Side-chain swaps in a nanobody against a DUF4890 domain-containing protein

The site on this DUF4890 domain-containing protein from Flavobacteriaceae poses a problem of mixed chemistry. Its helices and loops set charged and small polar side chains among tyrosines, a leucine and a proline, so a binder has to cover nonpolar surface while compensating the polar groups it takes away from water.

Target sequence: MKKIVLILLVVVSFSTTTYGQSKWHEKQNNYFVEQAGKEFGLKNDQKKELKEKRMEMIMSFVNSNKALKNGELTKEQQKEKRREASKKFNSYFSQLVGKPYAEVEPFLKRMRDEIKNLK

Starting nanobody (VHH): EVQLVESGGGLVKPGGSLRLSCAASGFTLSGYQMFWFRQAPGKEREFVSAIGEGGPPRYADSVKGRFTISRDNAKNSLYLQMNSLRAEDTAVYYCVTELLRGGKYVAYWGQGTLVTVSS

Folding the sequences together gives this model.
Amino acid sequence: MKKIVLILLVVVSFSTTTYGQSKWHEKQNNYFVEQAGKEFGLKNDQKKELKEKRMEMIMSFVNSNKALKNGELTKEQQKEKRREASKKFNSYFSQLVGKPYAEVEPFLKRMRDEIKNLK
Amino acid sequence: EVQLVESGGGLVKPGGSLRLSCAASGFTLSGYQMFWFRQAPGKEREFVSAIGEGGPPRYADSVKGRFTISRDNAKNSLYLQMNSLRAEDTAVYYCVTELLRGGKYVAYWGQGTLVTVSS
Repeated sequence: MKKIVLILLVVVSFSTTTYGQSKWHEKQNNYFVEQAGKEFGLKNDQKKELKEKRMEMIMSFVNSNKALKNGELTKEQQKEKRREASKKFNSYFSQLVGKPYAEVEPFLKRMRDEIKNLK
Repeated sequence: EVQLVESGGGLVKPGGSLRLSCAASGFTLSGYQMFWFRQAPGKEREFVSAIGEGGPPRYADSVKGRFTISRDNAKNSLYLQMNSLRAEDTAVYYCVTELLRGGKYVAYWGQGTLVTVSS
């Protein structure tokens, strides 16, 4: 009983730490979705879809960074994984807002700057 | 050289149908997302439809259920089937793609084809 409870508390602590790191990514992603909704007039269902699709890109970045640190990818392979994830999201986003990528690129550049400055 | 040439525009009565074509040259159409945009006199360009490498086509709310985007990879061509046409559909219709040039996406627009819906 006491040993089982201790093991469960350790597992919960690890899960809480992982959730805390994911919470920072969720904050950044929510900011992006709210700004995009305002700029391009997205409906609530579109914002929900956007939130999910952008989180997929974020998790691709997280996973490729871990794989690089673990020696599972070279630096070039990690850059290619990130480029592929970005291309997939950018194509999706362009279609969602109904504008060519060149017309949404200024917004995407602004988001990178604003998100990096979030507190 | 990249070219997009629209055709199939003309004068049609309300409730009629028209099929627009876009012949692409200088690139392989199937590898890129493609758009239809339109511009009515005195108005900004507006999104009509998009088709990408994967996923379902997208449509502006104003044309859903009436317009169908498609591509024919063998003919390197994009199409827009327009049914149940309305006066509000009167515009110059543009075929658009984006190609990667020097690490950046560059938008290419056709010359446009005029659709006039009038009694």

Residues are numbered sequentially along each chain, not by an antibody scheme, and every swap is in the binder. All structures and binding effects described here are computed, and none is an experimental measurement. Each round is compared with the baseline, the best design up to that point.

Round 1 makes G52K in CDR2, which, per the model, probably impairs recognition severely. The glycine only grazes target Q95, and with lysine the binder has no reliable placement. A long, charged side chain may not fit so near the helix. The starting design remains the baseline.

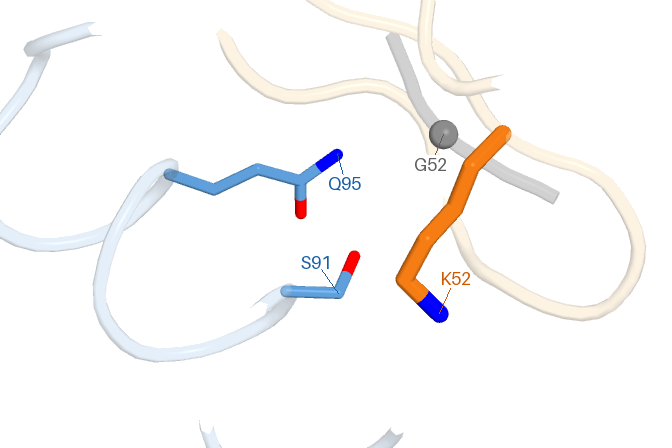
G52K near target S91 and Q95, with the old side chain gray, the new one orange and target residues blue. These views use one predicted model apiece and draw its polar contacts as dashes; the text counts only contacts that most of the models share.

Round 2 combines G55L+V96Y+Y105L+A107D, and the predicted effect on binding is favorable. In CDR2, L55 rests against target Y92, where glycine had no steady partner. In CDR3, Y96 meets target P100 and hydrogen-bonds to the backbone of target Y101, L105 keeps the old tyrosine's contact with Y101, and D107 adds a hydrogen bond to the backbone of target A102. The binder also shifts, and its Q33 loses hydrogen bonds to target S91 and S94 while its E98 gains one to S94. Added nonpolar cover and backbone bonding may both help, but no single swap can be credited. All four carry forward.

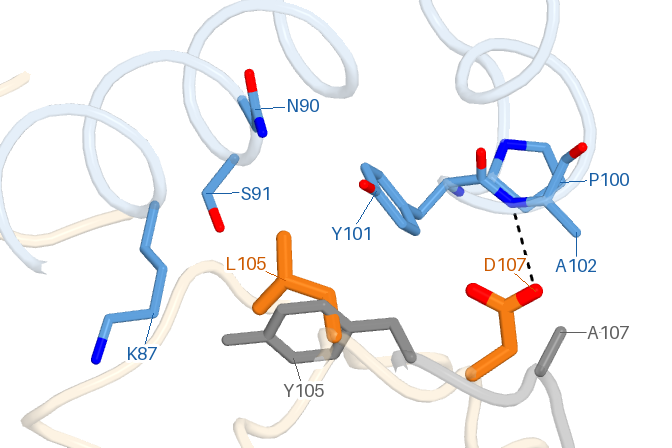
Y105L+A107D with target K87, N90, S91, P100, Y101 and A102.

In round 3, the sequence containing Y96V is predicted to bind more tightly. Valine gives up the tyrosine's contacts with target P100 and Y101, and binder Q33 loses its hydrogen bond to target Q95. However, binder R45 and K104 gain salt bridges to target E103 and E105, respectively, and binder L105 reaches target N90. The smaller residue may let the surrounding interface settle better. V96 enters the baseline.

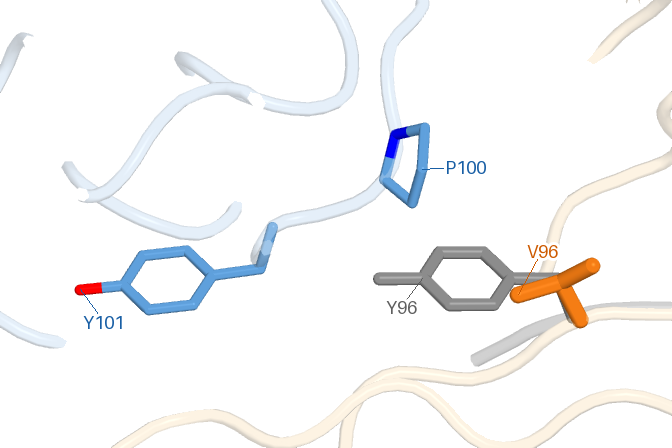
Y96V with target P100 and Y101.

The G31E+F35L mutant of round 4, altered twice in CDR1, is expected to bind more avidly than the baseline. E31 turns a faint contact with target K87 into a hydrogen bond, made through the binder's backbone and not the new carboxylate. L35 only brushes target S94, whereas phenylalanine lay against S94 and Q95, and binder Q33 regains its hydrogen bond to Q95. Less bulk may give that glutamine room, although the two swaps are not separated. Both are kept.

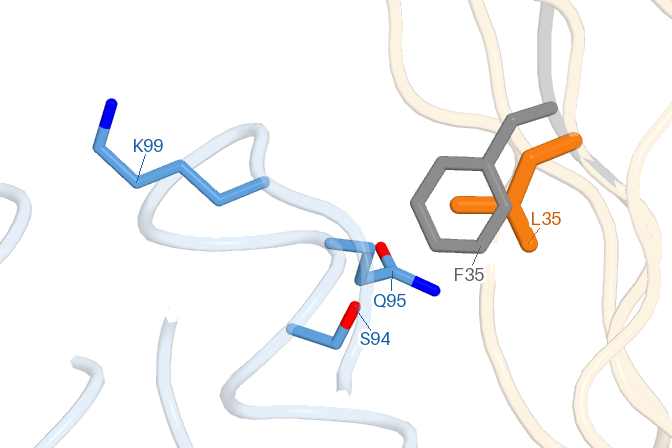
F35L with target S94, Q95 and K99.

Round 5 introduces Y32F+Q33L+L55N+E98D, which sharply lowers predicted affinity. F32 still lies against target K87, but L33 cannot make the glutamine's hydrogen bonds to target Q95 and the S91 backbone. N55 only skims target Y92, and the shorter D98 loses the bonds to target S94 and the Y101 backbone. The combined loss of polar anchors is a plausible cause, and the baseline stands.

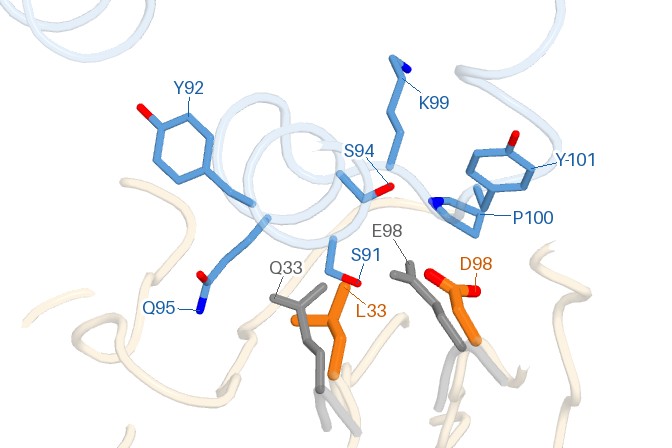
Q33L+E98D with target S91, Y92, S94, Q95, K99, P100 and Y101.

In round 6, E31K+Q33H+L55D+L105F is predicted to be a large setback. K31 loses the hydrogen bond to target K87, and H33 keeps the bond to target Q95 but not the one to the S91 backbone. D55 trades contact with target Y92 for a salt bridge to target K53, while F105 touches target K87 in place of S91. The new contacts apparently do not repay those lost, and none of the swaps is kept.

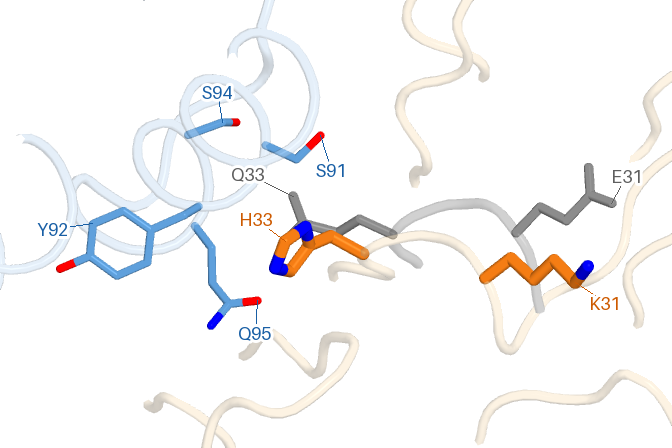
Q33H+E31K with target S91, Y92, S94 and Q95.

Round 7 makes L105R+D107T, which the model suggests greatly impairs recognition. R105 retains target Y101 but leaves N90 and S91, and T107 loses the aspartate's hydrogen bonds to the target backbone at Y101 and A102. A carboxylate can accept bonds from consecutive backbone amides, a role that one hydroxyl probably fills poorly. Several CDR1 contacts also disappear. The baseline is unchanged.

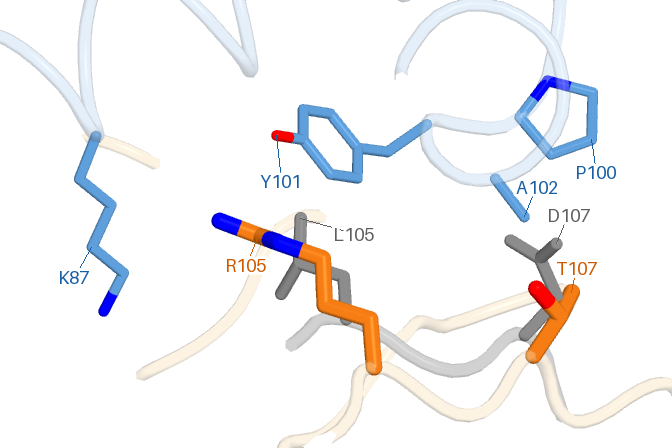
L105R+D107T with target K87, P100, Y101 and A102, the old binder laid onto the new pose.

Round 8 tests Q33R alone, and its computed effect on binding is strongly unfavorable. Glutamine fits against target S91 and Q95 and hydrogen-bonds to both, whereas the arginine variant yields no dependable complex. Arginine is probably too long for this space or its charge poorly accommodated. Q33 stays.

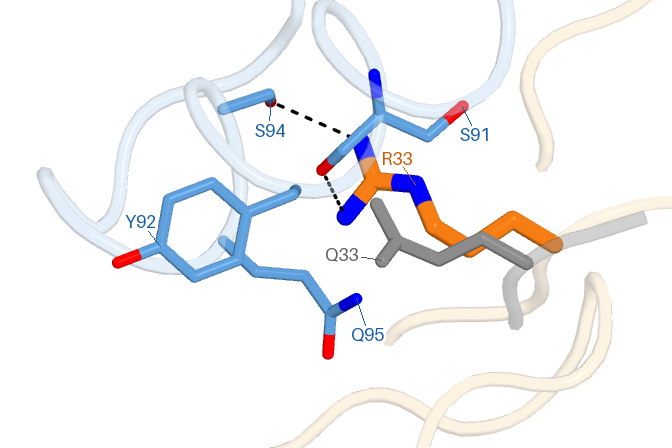
Q33R with target S91, Y92, S94 and Q95.

In round 9, the sequence containing E98M is predicted to bind more loosely. Methionine lies against target S91, S94 and Y101 but lacks the glutamate's hydrogen bonds to S94 and the Y101 backbone. The links from binder E31 to target K87 and from binder K104 to target E105 also lapse. Filling this space seems less useful than satisfying its polar groups, and E98 is retained.

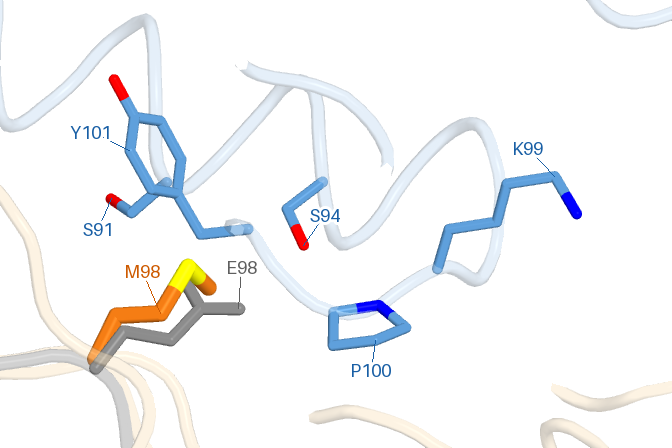
E98M with target S91, S94, K99, P100 and Y101.

The Q33R+L35Y+R58L+D107S mutant of round 10 is expected to bind far less avidly than the baseline. It cannot be placed with confidence, so its contacts are unknown. Leucine cannot reproduce the salt bridge from binder R58 to target E49 or the hydrogen bond to target Q95, but Q33R alone already gives a similar result. The set is discarded.

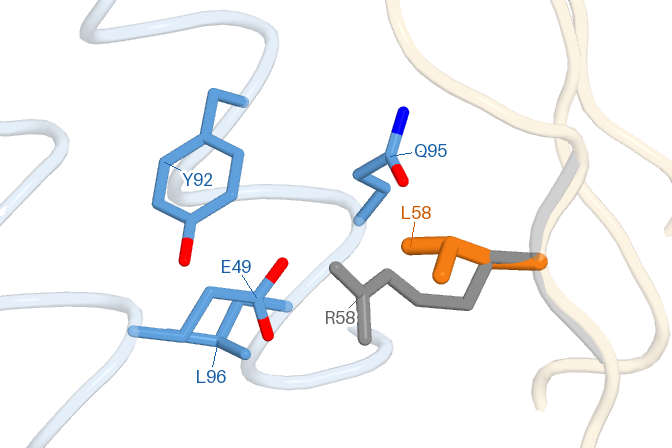
R58L with target E49, Y92, Q95 and L96, the variant laid onto the earlier design's pose.

Round 11 introduces Q33W+L105R, which steeply lowers modelled affinity. Both original residues touch target S91, and the variant has no trustworthy binding geometry. An indole and a long cationic side chain may crowd the same stretch of helix, although their separate effects are unknown. Neither is adopted.

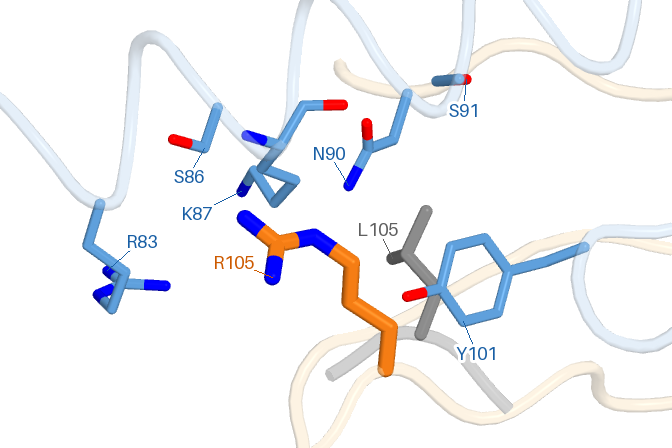
L105R with target R83, S86, K87, N90, S91 and Y101.

In round 12, L35I+L55R+L100I+D107E is, by prediction, a major setback. Binder L35 and L100 have only marginal contacts in the baseline, while L55 covers target Y92 and D107 bonds to the target backbone. Added charge at binder position 55 or added length at 107 could disturb these, but no reliable structure is available to explain the result. The baseline holds.

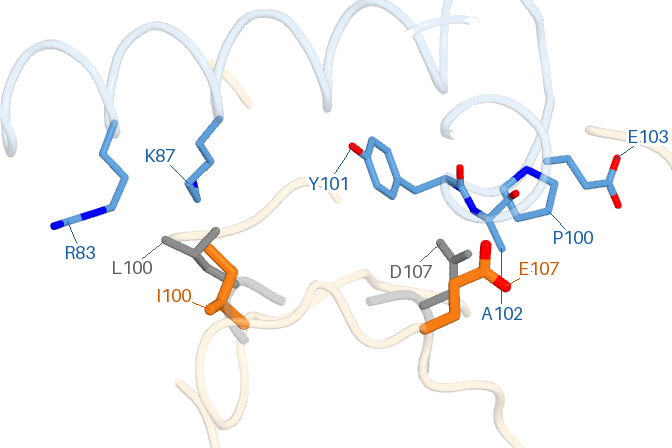
L100I+D107E with target R83, K87, P100, Y101, A102 and E103, the variant laid onto the earlier design's pose.

Round 13 makes Y32K+R58A+L105D+D107S, which, per the model, probably weakens recognition greatly. K32 leaves target K87, perhaps through like-charge repulsion. A58 forfeits the salt bridge to target E49, and S107 loses both bonds to the target backbone. D105 gains a salt bridge to target K87 and a hydrogen bond to target N90, apparently too little to compensate. Nothing carries forward.

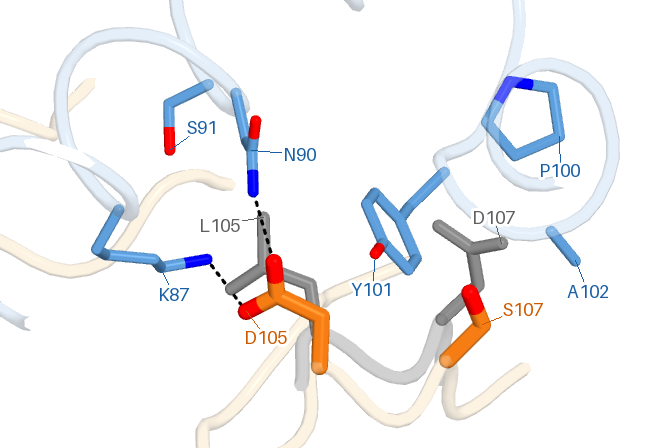
L105D+D107S with target K87, N90, S91, P100, Y101 and A102.

Round 14 pairs P56T+L105F, and the predicted effect is strongly unfavorable. Binder P56 only brushes target Q95, binder L105 sits among target N90, S91 and Y101, and the variant's contacts cannot be assigned. Proline may hold CDR2 in shape, or phenylalanine may be too bulky, although it does find contacts in round 6. Both swaps are dropped.

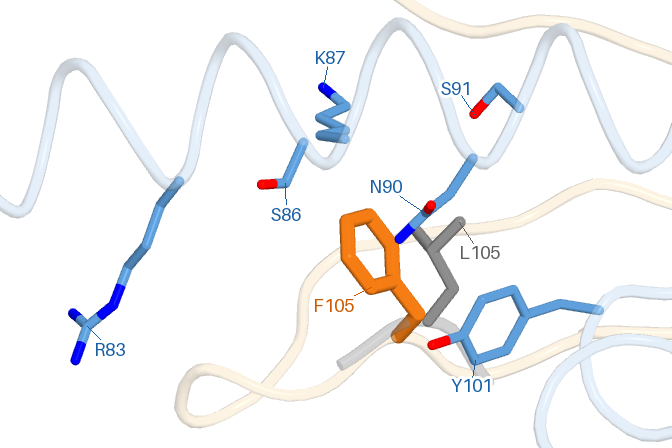
L105F with target R83, S86, K87, N90, S91 and Y101.

In round 15, the sequence containing L35F+D107P is computed to bind more loosely. F35 reaches target P100, but P107 has no side-chain acceptor for the target backbone at Y101 and A102. CDR1 also loses its contacts with target K87 and its hydrogen bond to target Q95. New nonpolar contacts, including binder L55 against target S91 and Q95, seem insufficient to offset this. The baseline remains.

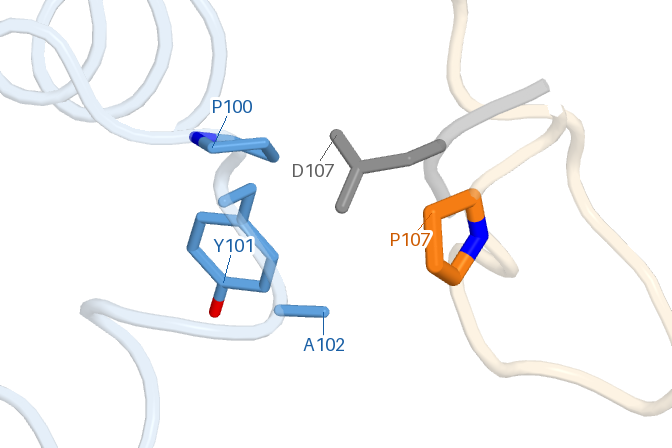
D107P with target P100, Y101 and A102.

The E31D+Q33R+G52L+E98D mutant of round 16 is expected to bind much less avidly than the baseline. No credible complex emerges. Q33R could account for that alone, while G52L adds bulk where lysine fares badly and E98D shortens the side chain that reaches target S94 and Y101. The variant is set aside.

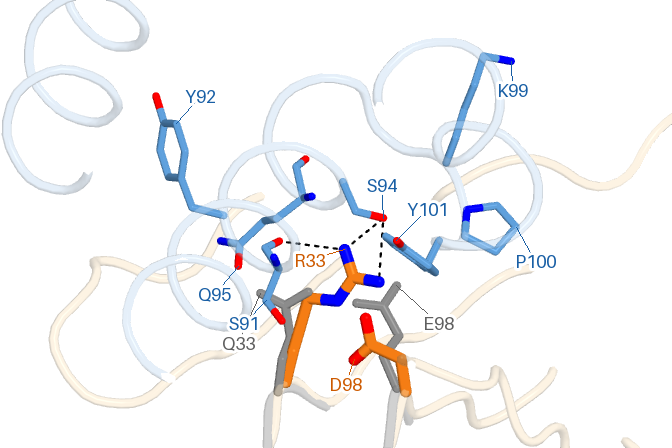
Q33R+E98D with target S91, Y92, S94, Q95, K99, P100 and Y101.

The best design overall is that of round 4, which differs from the start by G31E+F35L+G55L+Y105L+A107D. It is predicted to bind far better than the start, and its interface is modelled with confidence.

Final sequence: EVQLVESGGGLVKPGGSLRLSCAASGFTLSEYQMLWFRQAPGKEREFVSAIGEGLPPRYADSVKGRFTISRDNAKNSLYLQMNSLRAEDTAVYYCVTELLRGGKLVDYWGQGTLVTVSS

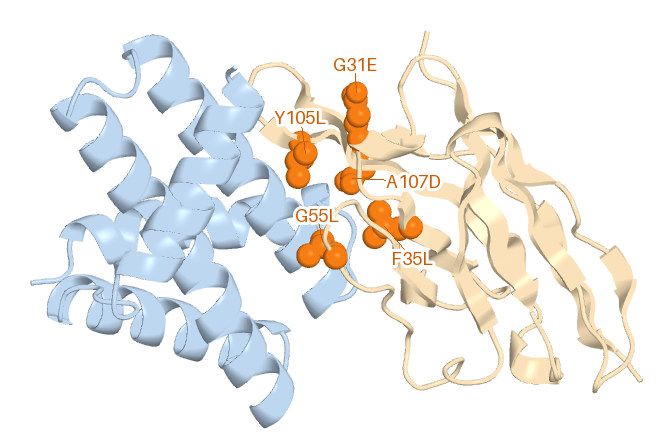
The whole final complex, with the target pale blue, the binder pale orange and side chains that differ from the start as orange spheres.

The predictions favor a binder that meets this target's polar groups with side chains of matching reach. These are glutamine at 33 for target Q95 and the S91 backbone, glutamate at 98 for target S94 and the Y101 backbone, and aspartate at 107 for the target backbone at Y101 and A102. Around them, the favored design places leucines at 55 and 105 against target Y92 and Y101, and framework F37, F47 and W109 over the target loop from G98 to P100. Binder E31 and Y32 meet target K87, while binder R45, R58, D61 and K104 pair with target E103, E49, K43 and E105, respectively.

Single swaps argue against lysine at binder position 52, arginine at 33, methionine at 98 and tyrosine at 96, where valine is preferred despite having no steady target contact. Combined swaps suggest, less firmly, keeping leucine at 35, arginine at 58 and aspartate at 107, and avoiding charge at 55 or 105 and a shorter acid at 98.